# A nanobody against the ribonuclease P protein component

Let us begin with a tyrosine, an aromatic ring tipped with a hydroxyl, standing on a helix among charged neighbours. It belongs to our target, the ribonuclease P protein component from the Terrabacteria group.

Here is the target: MKKKYRIKKYSEIDAVYRKRDAKNDSYFAVYQANDPEAKNFRFAMSIGTKYGNAVQRNLIKRRVRMIVSDLQDQFIINKLFLIVIRPKAKQLDYQEIKSKLTLLLKKSKLMENKNAKTL

And here is the starting binder, a nanobody of 122 residues: QVQLVESGGALVQPGGSLRLSCAASGFTSSFSIRRWYRQAPGKEREWVAGIITYSGSTSYEDSVEGRFTISRDDARNTVYLQMNSLKPEDTAVYYCTKEVFDLQRQWQDDYWGQGTQVTVSS

This is the structural model for those sequences.
């Protein structure tokens, strides 16, 4: 995933968590905030040591990045979001991860089918 | 090396108060978020409160707002959860966490304590 889609400032992580509009399931949480002047969406991931070892954590992070990349044209551009990966997600295969994350991203109002906007 | 230690969990009557503590040690200085989660028997873990060490900003889950207060002592790397007007539904194991971000190295990770039991019962 290209570097321009990464959250780069701690103040942006602060903004995402201050909004506190998370959507959850047993496997993931998605936090989001508006980014009014942005030209593209940006995101970050969070995963804890209870998930597994470094190899296992890097695998799920890579899979989540692939899913976000596959969906990138469907995201609203003026958004920041944070994906929290819970330990239970270790049980999921790739298609299950994609299905559950896509549902949460839609519930978080991060995805729309049309973008006609003036800012 | 890195360690989070919760303390302060107890049995209390409804309407009572408790203060939980979470001491962090072994961490290098960086941006972090300190949070409290709780897990009741048979339920999923839920977020309770958070404080961002960079800005000092606090936030609370709706059901505890006004009753619980998160605070910090930066000199001791410790966060607290003051819990007032406790109800039976507050009964849970309370976990403190520290989420660390290193945006220059492009990694982030999340650390959990072992938990402290809070029981609200007559």
């Amino acid at each position: 995933m290209k570097k321009k889609y990464r959250i780069k400032k701690y103040s942006e992580i602060d903004a995402v968590y201050r909004k506190r509009d998370a959507k959850n399931d047993s496997y993931f949480a998605v936090y989001q905030a508006n980014d009014p002047e942005a030209k593209n969406f940006r995101f970050a991931m969070s995963i804890g040591t209870k998930y597994g070892n470094a190899v296992q954590r890097n695998l799920i992070k890579r899979r989540v990045r692939m899913i976000v990349s596959d969906l990138q044209d469907q995201f609203i551009i003026n958004k920041l979001f944070l994906i929290v990966i819970r330990p239970k997600a270790k049980q999921l295969d790739y298609q299950e991860i994609k299905s559950k994350l896509t549902l949460l991203l839609k519930k978080s109002k991060l995805m729309e089918n049309k973008n006609a906007k003036t800012l | 090396q890195v360690q989070l230690v919760e303390s302060g969990g107890a049995l209390v009557q409804p309407g009572g108060s408790l203060r939980l503590s979470c001491a962090a040690s072994g961490f290098t200085s960086s941006f972090s978020i300190r949070r409290w989660y709780r897990q009741a028997p048979g339920k999923e873990r839920e977020w309770v409160a958070g404080i961002i060490t960079y800005s000092g900003s606090t936030s609370y889950e709706d059901s505890v707002e006004g009753r619980f207060t998160i605070s910090r002592d930066d000199a001791r790397n410790t966060v607290y959860l003051q819990m007032n007007s406790l109800k039976p539904e507050d009964t849970a194991v309370y976990y403190c966490t520290k989420e660390v971000f290193d945006l220059q190295r492009q990694w982030q990770d999340d650390y959990w304590g072992q938990g402290t039991q809070v029981t609200v019962s007559s």

Every structure and outcome I describe came from computing and comparing models, and none was measured.

That tyrosine is the target's Y17, on a helix with Y10, I13, D14 and R18. The site also takes in R20 on a loop, a strand from A44 to G48, and K61 on another helix. Each trial mutated the best binder so far, which I will call the template. At the outset, the binder could not be placed on the target with confidence.

## Trial 1: D110H

After D110H, in CDR3, the binder was predicted to hold the target about as tightly as the template did. Neither version had a reliable placement, so I cannot say what the acid or the histidine touched. The template stayed.

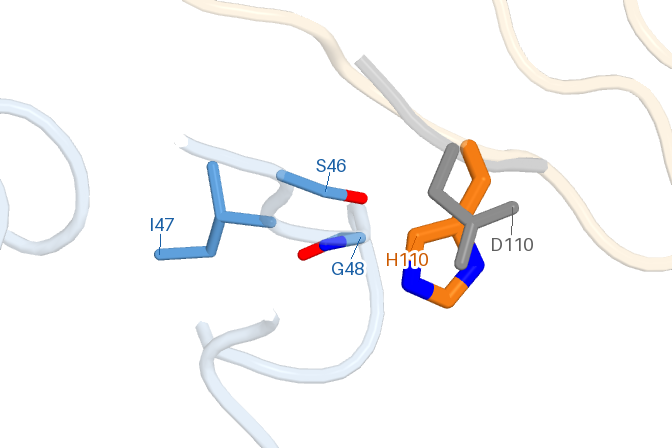
Here is D110H beside target S46, I47 and G48, with the old side chain gray, the new one orange and target residues blue. Only one of the repeated predictions is pictured each time, with dashes for its possible hydrogen bonds; the description keeps to bonds found in a majority of the models.

## Trial 2: R35L

Following R35L, in CDR1, the target was expected to be bound worse than by the template. A positive side chain had become a hydrophobic one, but without a trustworthy pose no contact explained the loss. The mutation was dropped.

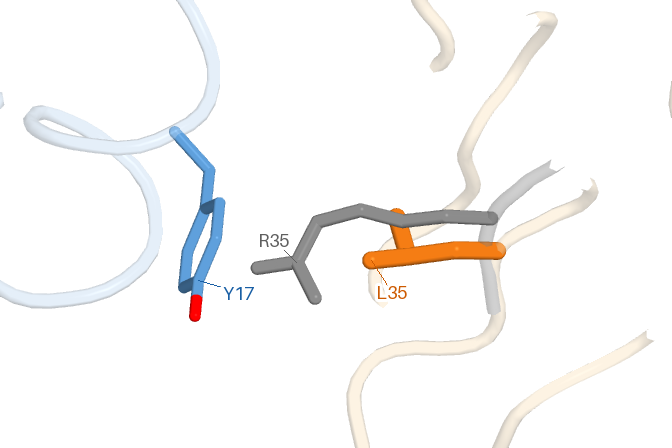
This is R35L, with target Y17.

## Trial 3: R35K and W107T

In the R35K and W107T variant, the modelled interaction was strengthened, and this became the template. The binder now took a definite position. Its K35 made no lasting contact, while T107, in CDR3, only grazed target M45, I47 and K61. Perhaps removing the bulky tryptophan let CDR3 approach the strand, but this trial could not divide the credit between the mutations.

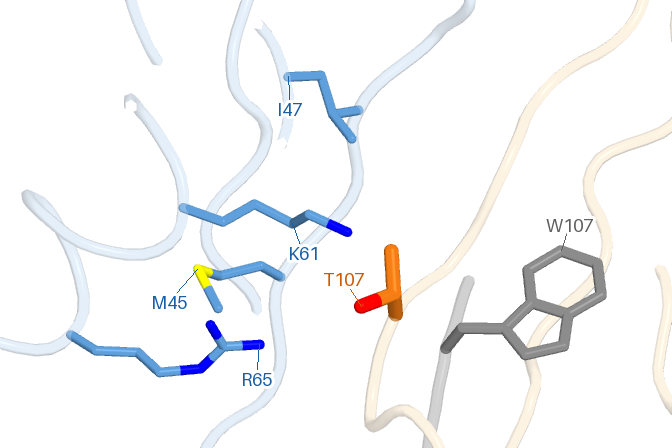
Here W107T appears with target M45, I47, K61 and R65.

## Trial 4: T58N and Q108L

After T58N and Q108L, the computed grip was about as tight as the template's, and neither was kept. In CDR2, T58 had brushed target R20, whereas N58 had no regular partner. In CDR3, Q108 had hydrogen-bonded to target Y17, rested on S46 and paired its backbone with M45 and I47. Leucine kept the M45 pairing and lay against Y17, S46 and L82, so added packing may have offset lost hydrogen bonds.

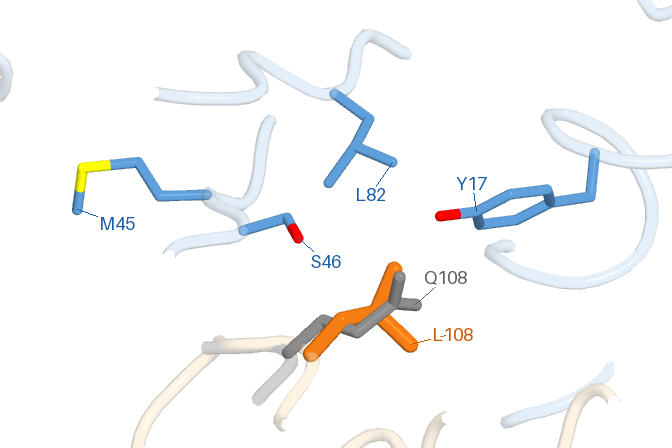
This view shows Q108L with target Y17, M45, S46 and L82.

## Trial 5: Q106K

Following Q106K, in CDR3, predicted binding was far worse than the template's. The glutamine had lain against target R6 and I7, hydrogen-bonded to the I7 backbone, and paired its own backbone with M45. With lysine, the binder no longer had a dependable pose. I suspect a positive charge was a poor substitute for a neutral amide so close to an arginine.

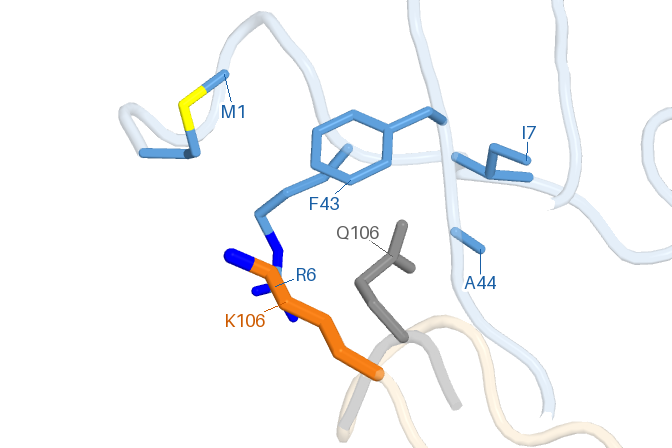
The Q106K variant is laid onto the earlier design's pose, near target R6, I7 and A44.

## Trial 6: F31I

In the F31I variant, the predicted interaction was weakened. This CDR1 phenylalanine had covered Y10, I13 and D14 on the target helix, and with isoleucine the placement became uncertain. Both side chains are hydrophobic, so the helix apparently suited the reach and flat face of the ring.

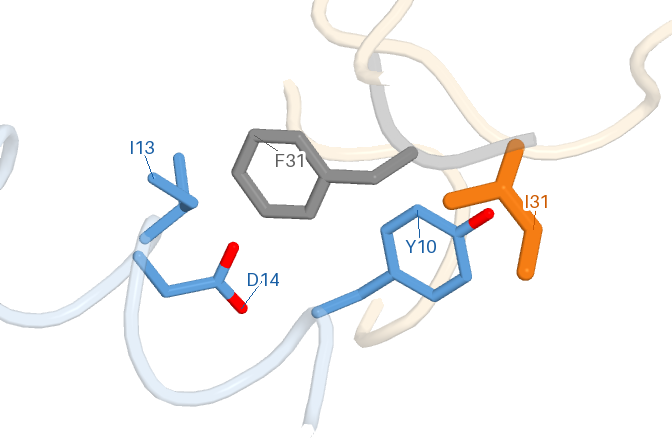
Here is F31I with target Y10, I13 and D14.

## Trial 7: R105S

After R105S, in CDR3, the binder was modelled as holding on far more tightly, and it became the template. Binder R105 had sat near target K61, positive beside positive. Serine removed that charge, and a backbone hydrogen bond to K61 appeared.

Notice how far the change spread. Binder S57 gained a hydrogen bond to target R20, and binder L103 a backbone hydrogen bond to target Y10. Binder F101 moved from target Y10 and A44 to S46, while binder R45 no longer sat near the like-charged target K50. Less repulsion and less bulk probably let the whole interface settle.

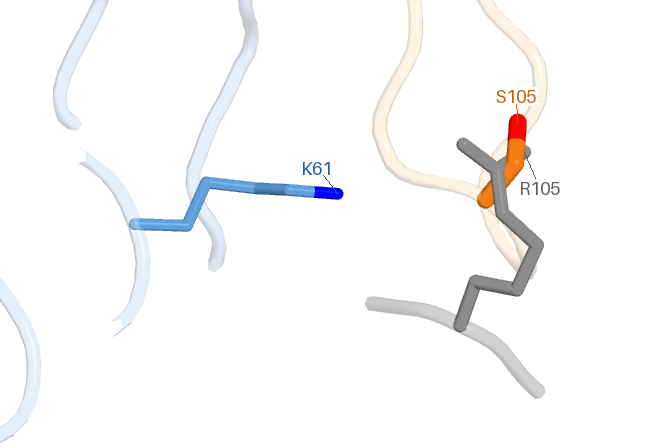
This is R105S, with target K61.

## Trial 8: K35R

Following K35R, the target was expected to be bound far worse than by the template. Binder K35 had no persistent contact, and the restored arginine merely skimmed target Y17, yet the pose shifted. Binder F31 left target Y17, binder S57 lost target R20, and binder R45 again approached target K50.

So lysine mattered in its own right. Since leucine had done worse than arginine, this position may prefer a positive charge without arginine's broad tip.

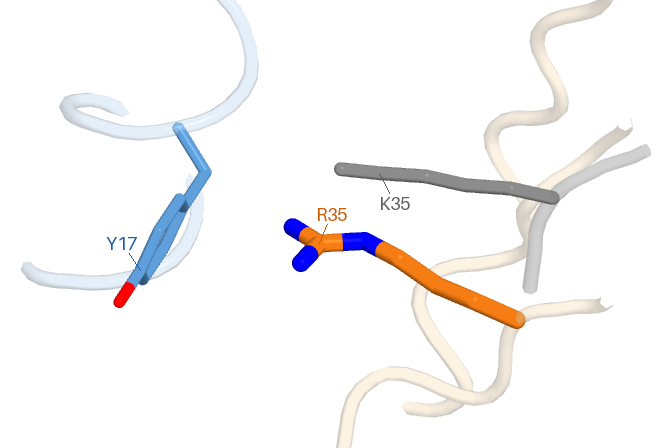
Here K35R is drawn with target Y17.

## Trial 9: I33M and S55T

In the I33M and S55T variant, the computed interaction was greatly weakened. Locally, you would have seen little amiss. In CDR1, M33 leaned on target Y17 as isoleucine had, and in CDR2, T55 kept the hydrogen bond to target D14 and added packing there. But binder I52 traded target R18 for D14, binder Y54 came off D14, and binder S57 let go of target R20. Either new side chain might have nudged CDR2 out of place.

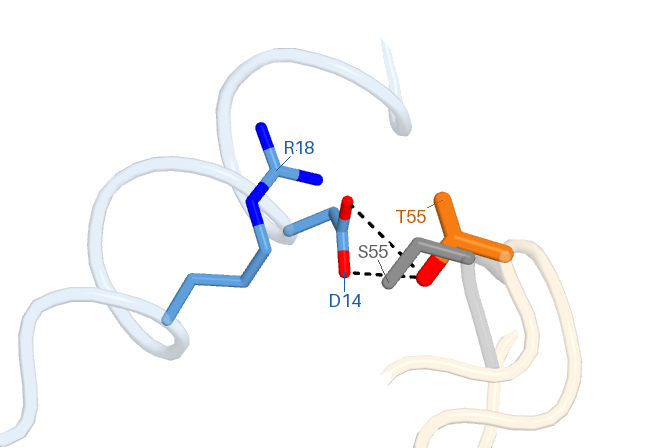
This view shows S55T with target D14 and R18.

## Trial 10: S30R

After S30R, in CDR1, the binder was predicted to hold on more tightly than the template, and the mutation was carried forward. Serine had made no sustained contact, whereas arginine lay against target Y10. Its long chain and flat guanidinium group suit an aromatic ring, which plausibly explained the gain.

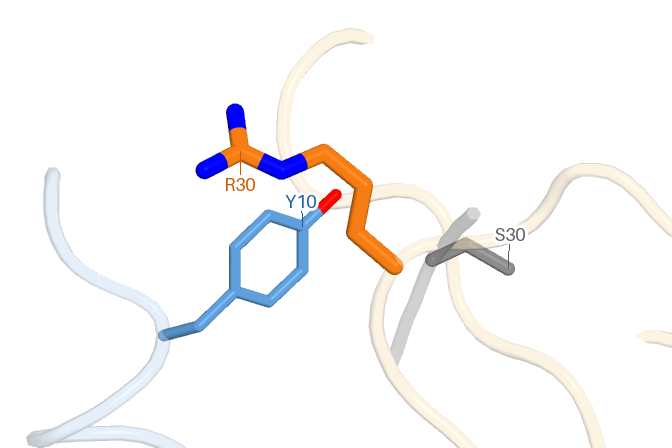
Here is S30R beside target Y10.

## Trial 11: F31Y and I33L

Following F31Y and I33L, modelled binding was worse than the template's. Binder Y31 covered target Y10, I13, D14 and Y17 just as phenylalanine had, and even added a hydrogen bond to the D14 backbone. Binder L33 still met target Y17. The contacts did not explain this loss, and neither mutation could be singled out.

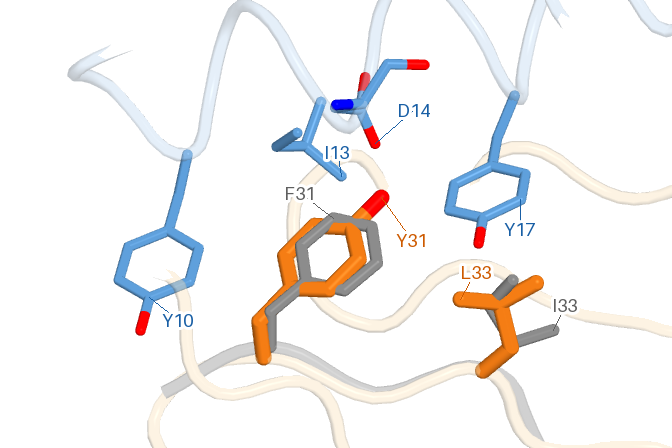
Both F31Y and I33L appear with target Y10, I13, D14 and Y17.

## Trial 12: Q106G and Q108L

In the Q106G and Q108L variant, the predicted interaction was much weakened. By now, binder Q106 rested on target M45 and hydrogen-bonded to its backbone, and both glutamines paired their backbones with target I47. The replacements paired with M45 instead, and L108 nestled against target I13, Y17, S46 and L82. Meanwhile binder F31, I52 and S57 lost target Y17, R18 and R20, respectively.

Because Q108L had been tolerated in trial 4, I would suspect the flexible glycine, although that comparison involved another template and another partner mutation.

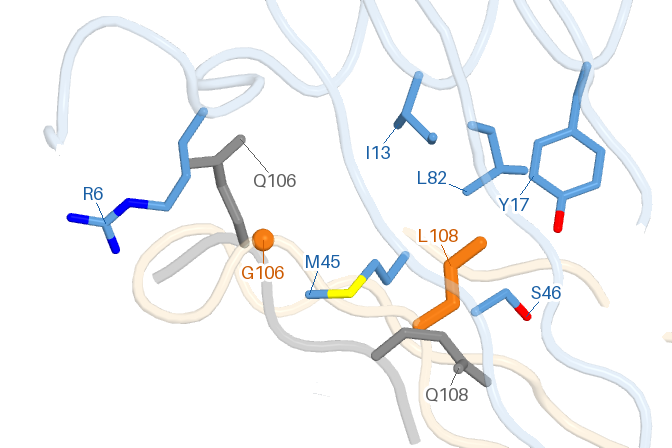
Here are Q106G and Q108L, with the old binder laid onto the new pose, near target I13, Y17, M45 and S46.

## Trial 13: S105Y

After S105Y, the binder was computed to hold on far more loosely than the template did. The backbone hydrogen bond to target K61 survived, and binder L103 gained contact with target I7, but binder S57 lost its bond to target R20. The large ring seemed to disturb the binder's seating without finding a partner of its own.

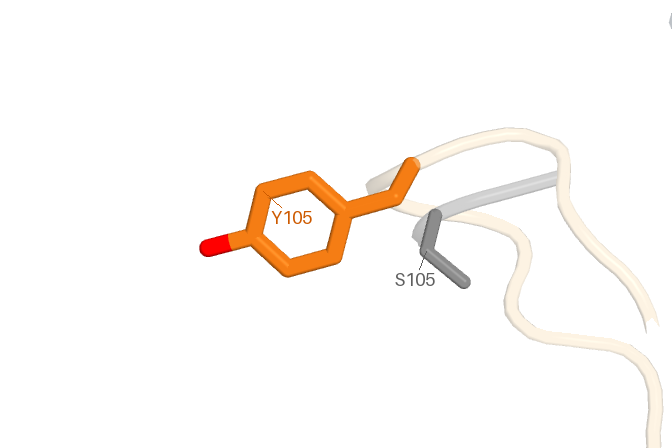
This is S105Y, with no target residue close enough to be drawn.

## Trial 14: Y54R and Q108Y

Following Y54R and Q108Y, the target was expected to be bound far worse than by the template. In CDR2, Y54 had spanned target Y10, S11 and D14; arginine kept Y10 and formed a salt bridge with D14. Binder Y108 kept the backbone pairing with target I47, added one with M45, and pressed against I13, Y17, S46 and L82.

Attractive as that sounds, the pose moved: binder R30 lost target Y10, and binder F31 lost target I13 and D14. The local gains apparently cost CDR1 too much of its hold on the helix.

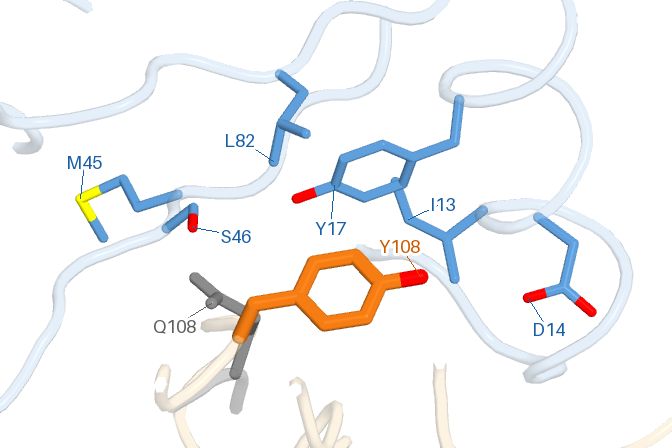
Here is Q108Y, with the old binder laid onto the new pose, near target I13, Y17, M45, S46 and L82.

## Trial 15: Y54I and S105G

In the Y54I and S105G variant, the modelled interaction was sharply weakened. The template had set its Y54 against target Y10, S11 and D14, with S105 bonded to target K61; the variant had no reliable placement. Losing the ring, loosening CDR3 with glycine, or both could have been responsible.

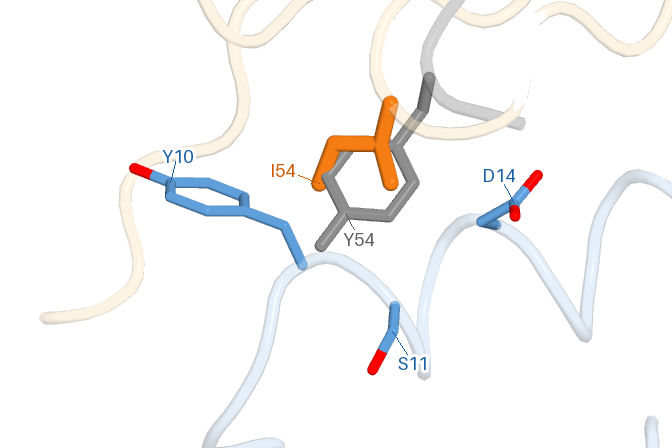
This view shows Y54I with target Y10, S11 and D14.

## Trial 16: F31R and Q106L

After F31R and Q106L, the predicted hold was far looser than the template's, and the pose became uncertain. Binder F31 had covered the target helix from Y10 to Y17, and binder Q106 had bonded to the strand at M45 and I47. Arginine put a charge in place of the ring, and leucine's side chain could offer no hydrogen bond, so either contact area may have suffered.

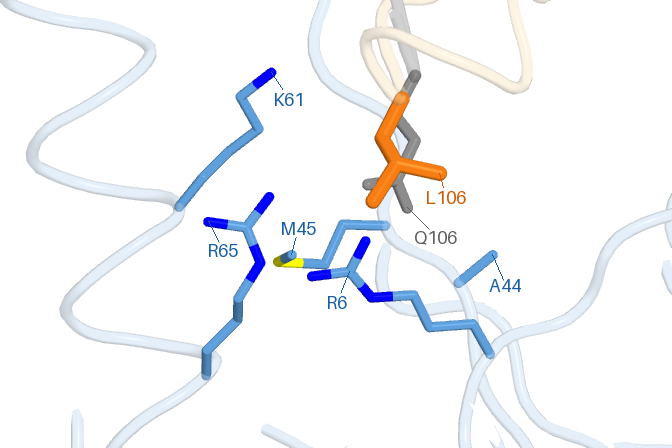
Here Q106L appears with target R6, A44, M45, K61 and R65.

## Trial 17: S105F

Following S105F, computed binding was far worse than the template's. The backbone bond to target K61 remained, binder F101 gained target Y10 and L82, and binder Q108 hydrogen-bonded to target Y17. Yet binder S57 again lost target R20. With arginine, tyrosine and phenylalanine all well behind serine, bulk looked like the shared problem.

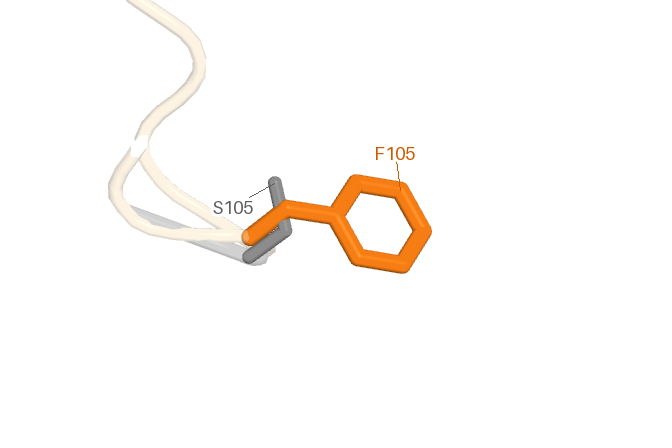
This is S105F, with no target residue near enough to show.

## The design with S30R, R35K, R105S and W107T

The best design overall was the template from trial 10, with a confidently modelled interface and far better predicted binding than the start.

Here is its sequence: QVQLVESGGALVQPGGSLRLSCAASGFTSRFSIRKWYRQAPGKEREWVAGIITYSGSTSYEDSVEGRFTISRDDARNTVYLQMNSLKPEDTAVYYCTKEVFDLQSQTQDDYWGQGTQVTVSS

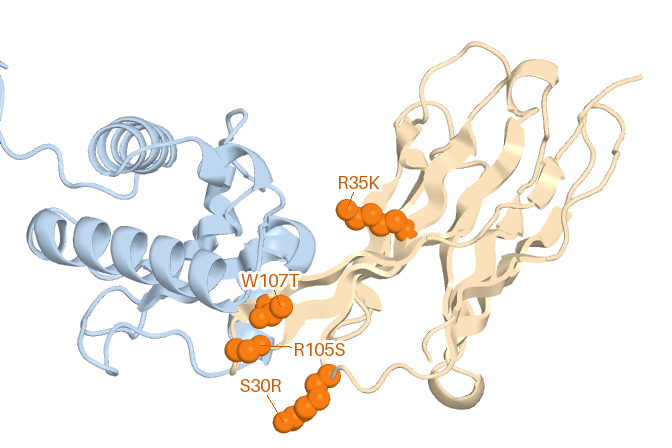
The whole complex shows the target in pale blue and the binder in pale orange, with side chains that differ from the start as orange spheres.

So what did this target want? On its helix, the predictions favored broad packing: binder F31 across target Y10, I13, D14 and Y17, binder I33 and I52 against Y17, and binder R30, Y54 and L103 around Y10. Small polar residues completed that face, with binder S55 bonded to target D14 and binder S57 to target R20. Loss of that last bond repeatedly accompanied large predicted setbacks, though it may simply have signalled poor seating.

Along the target strand, the favored design paired the backbones of its Q106 and Q108 with I47, offered the Q106 amide to the M45 backbone, and set its F101 on S46 and its D109 on neighbouring T49. The predictions also favored a small, neutral serine at binder position 105 and lysine at 35, even though that lysine made no lasting contact. Threonine at 107 was never tested alone.

They argued against bulk at binder position 105, lysine at 106, isoleucine at 31, and arginine or leucine at 35. Above all, they favored engaging helix and strand together, and gave little reward for a new contact that came with the loss of established ones.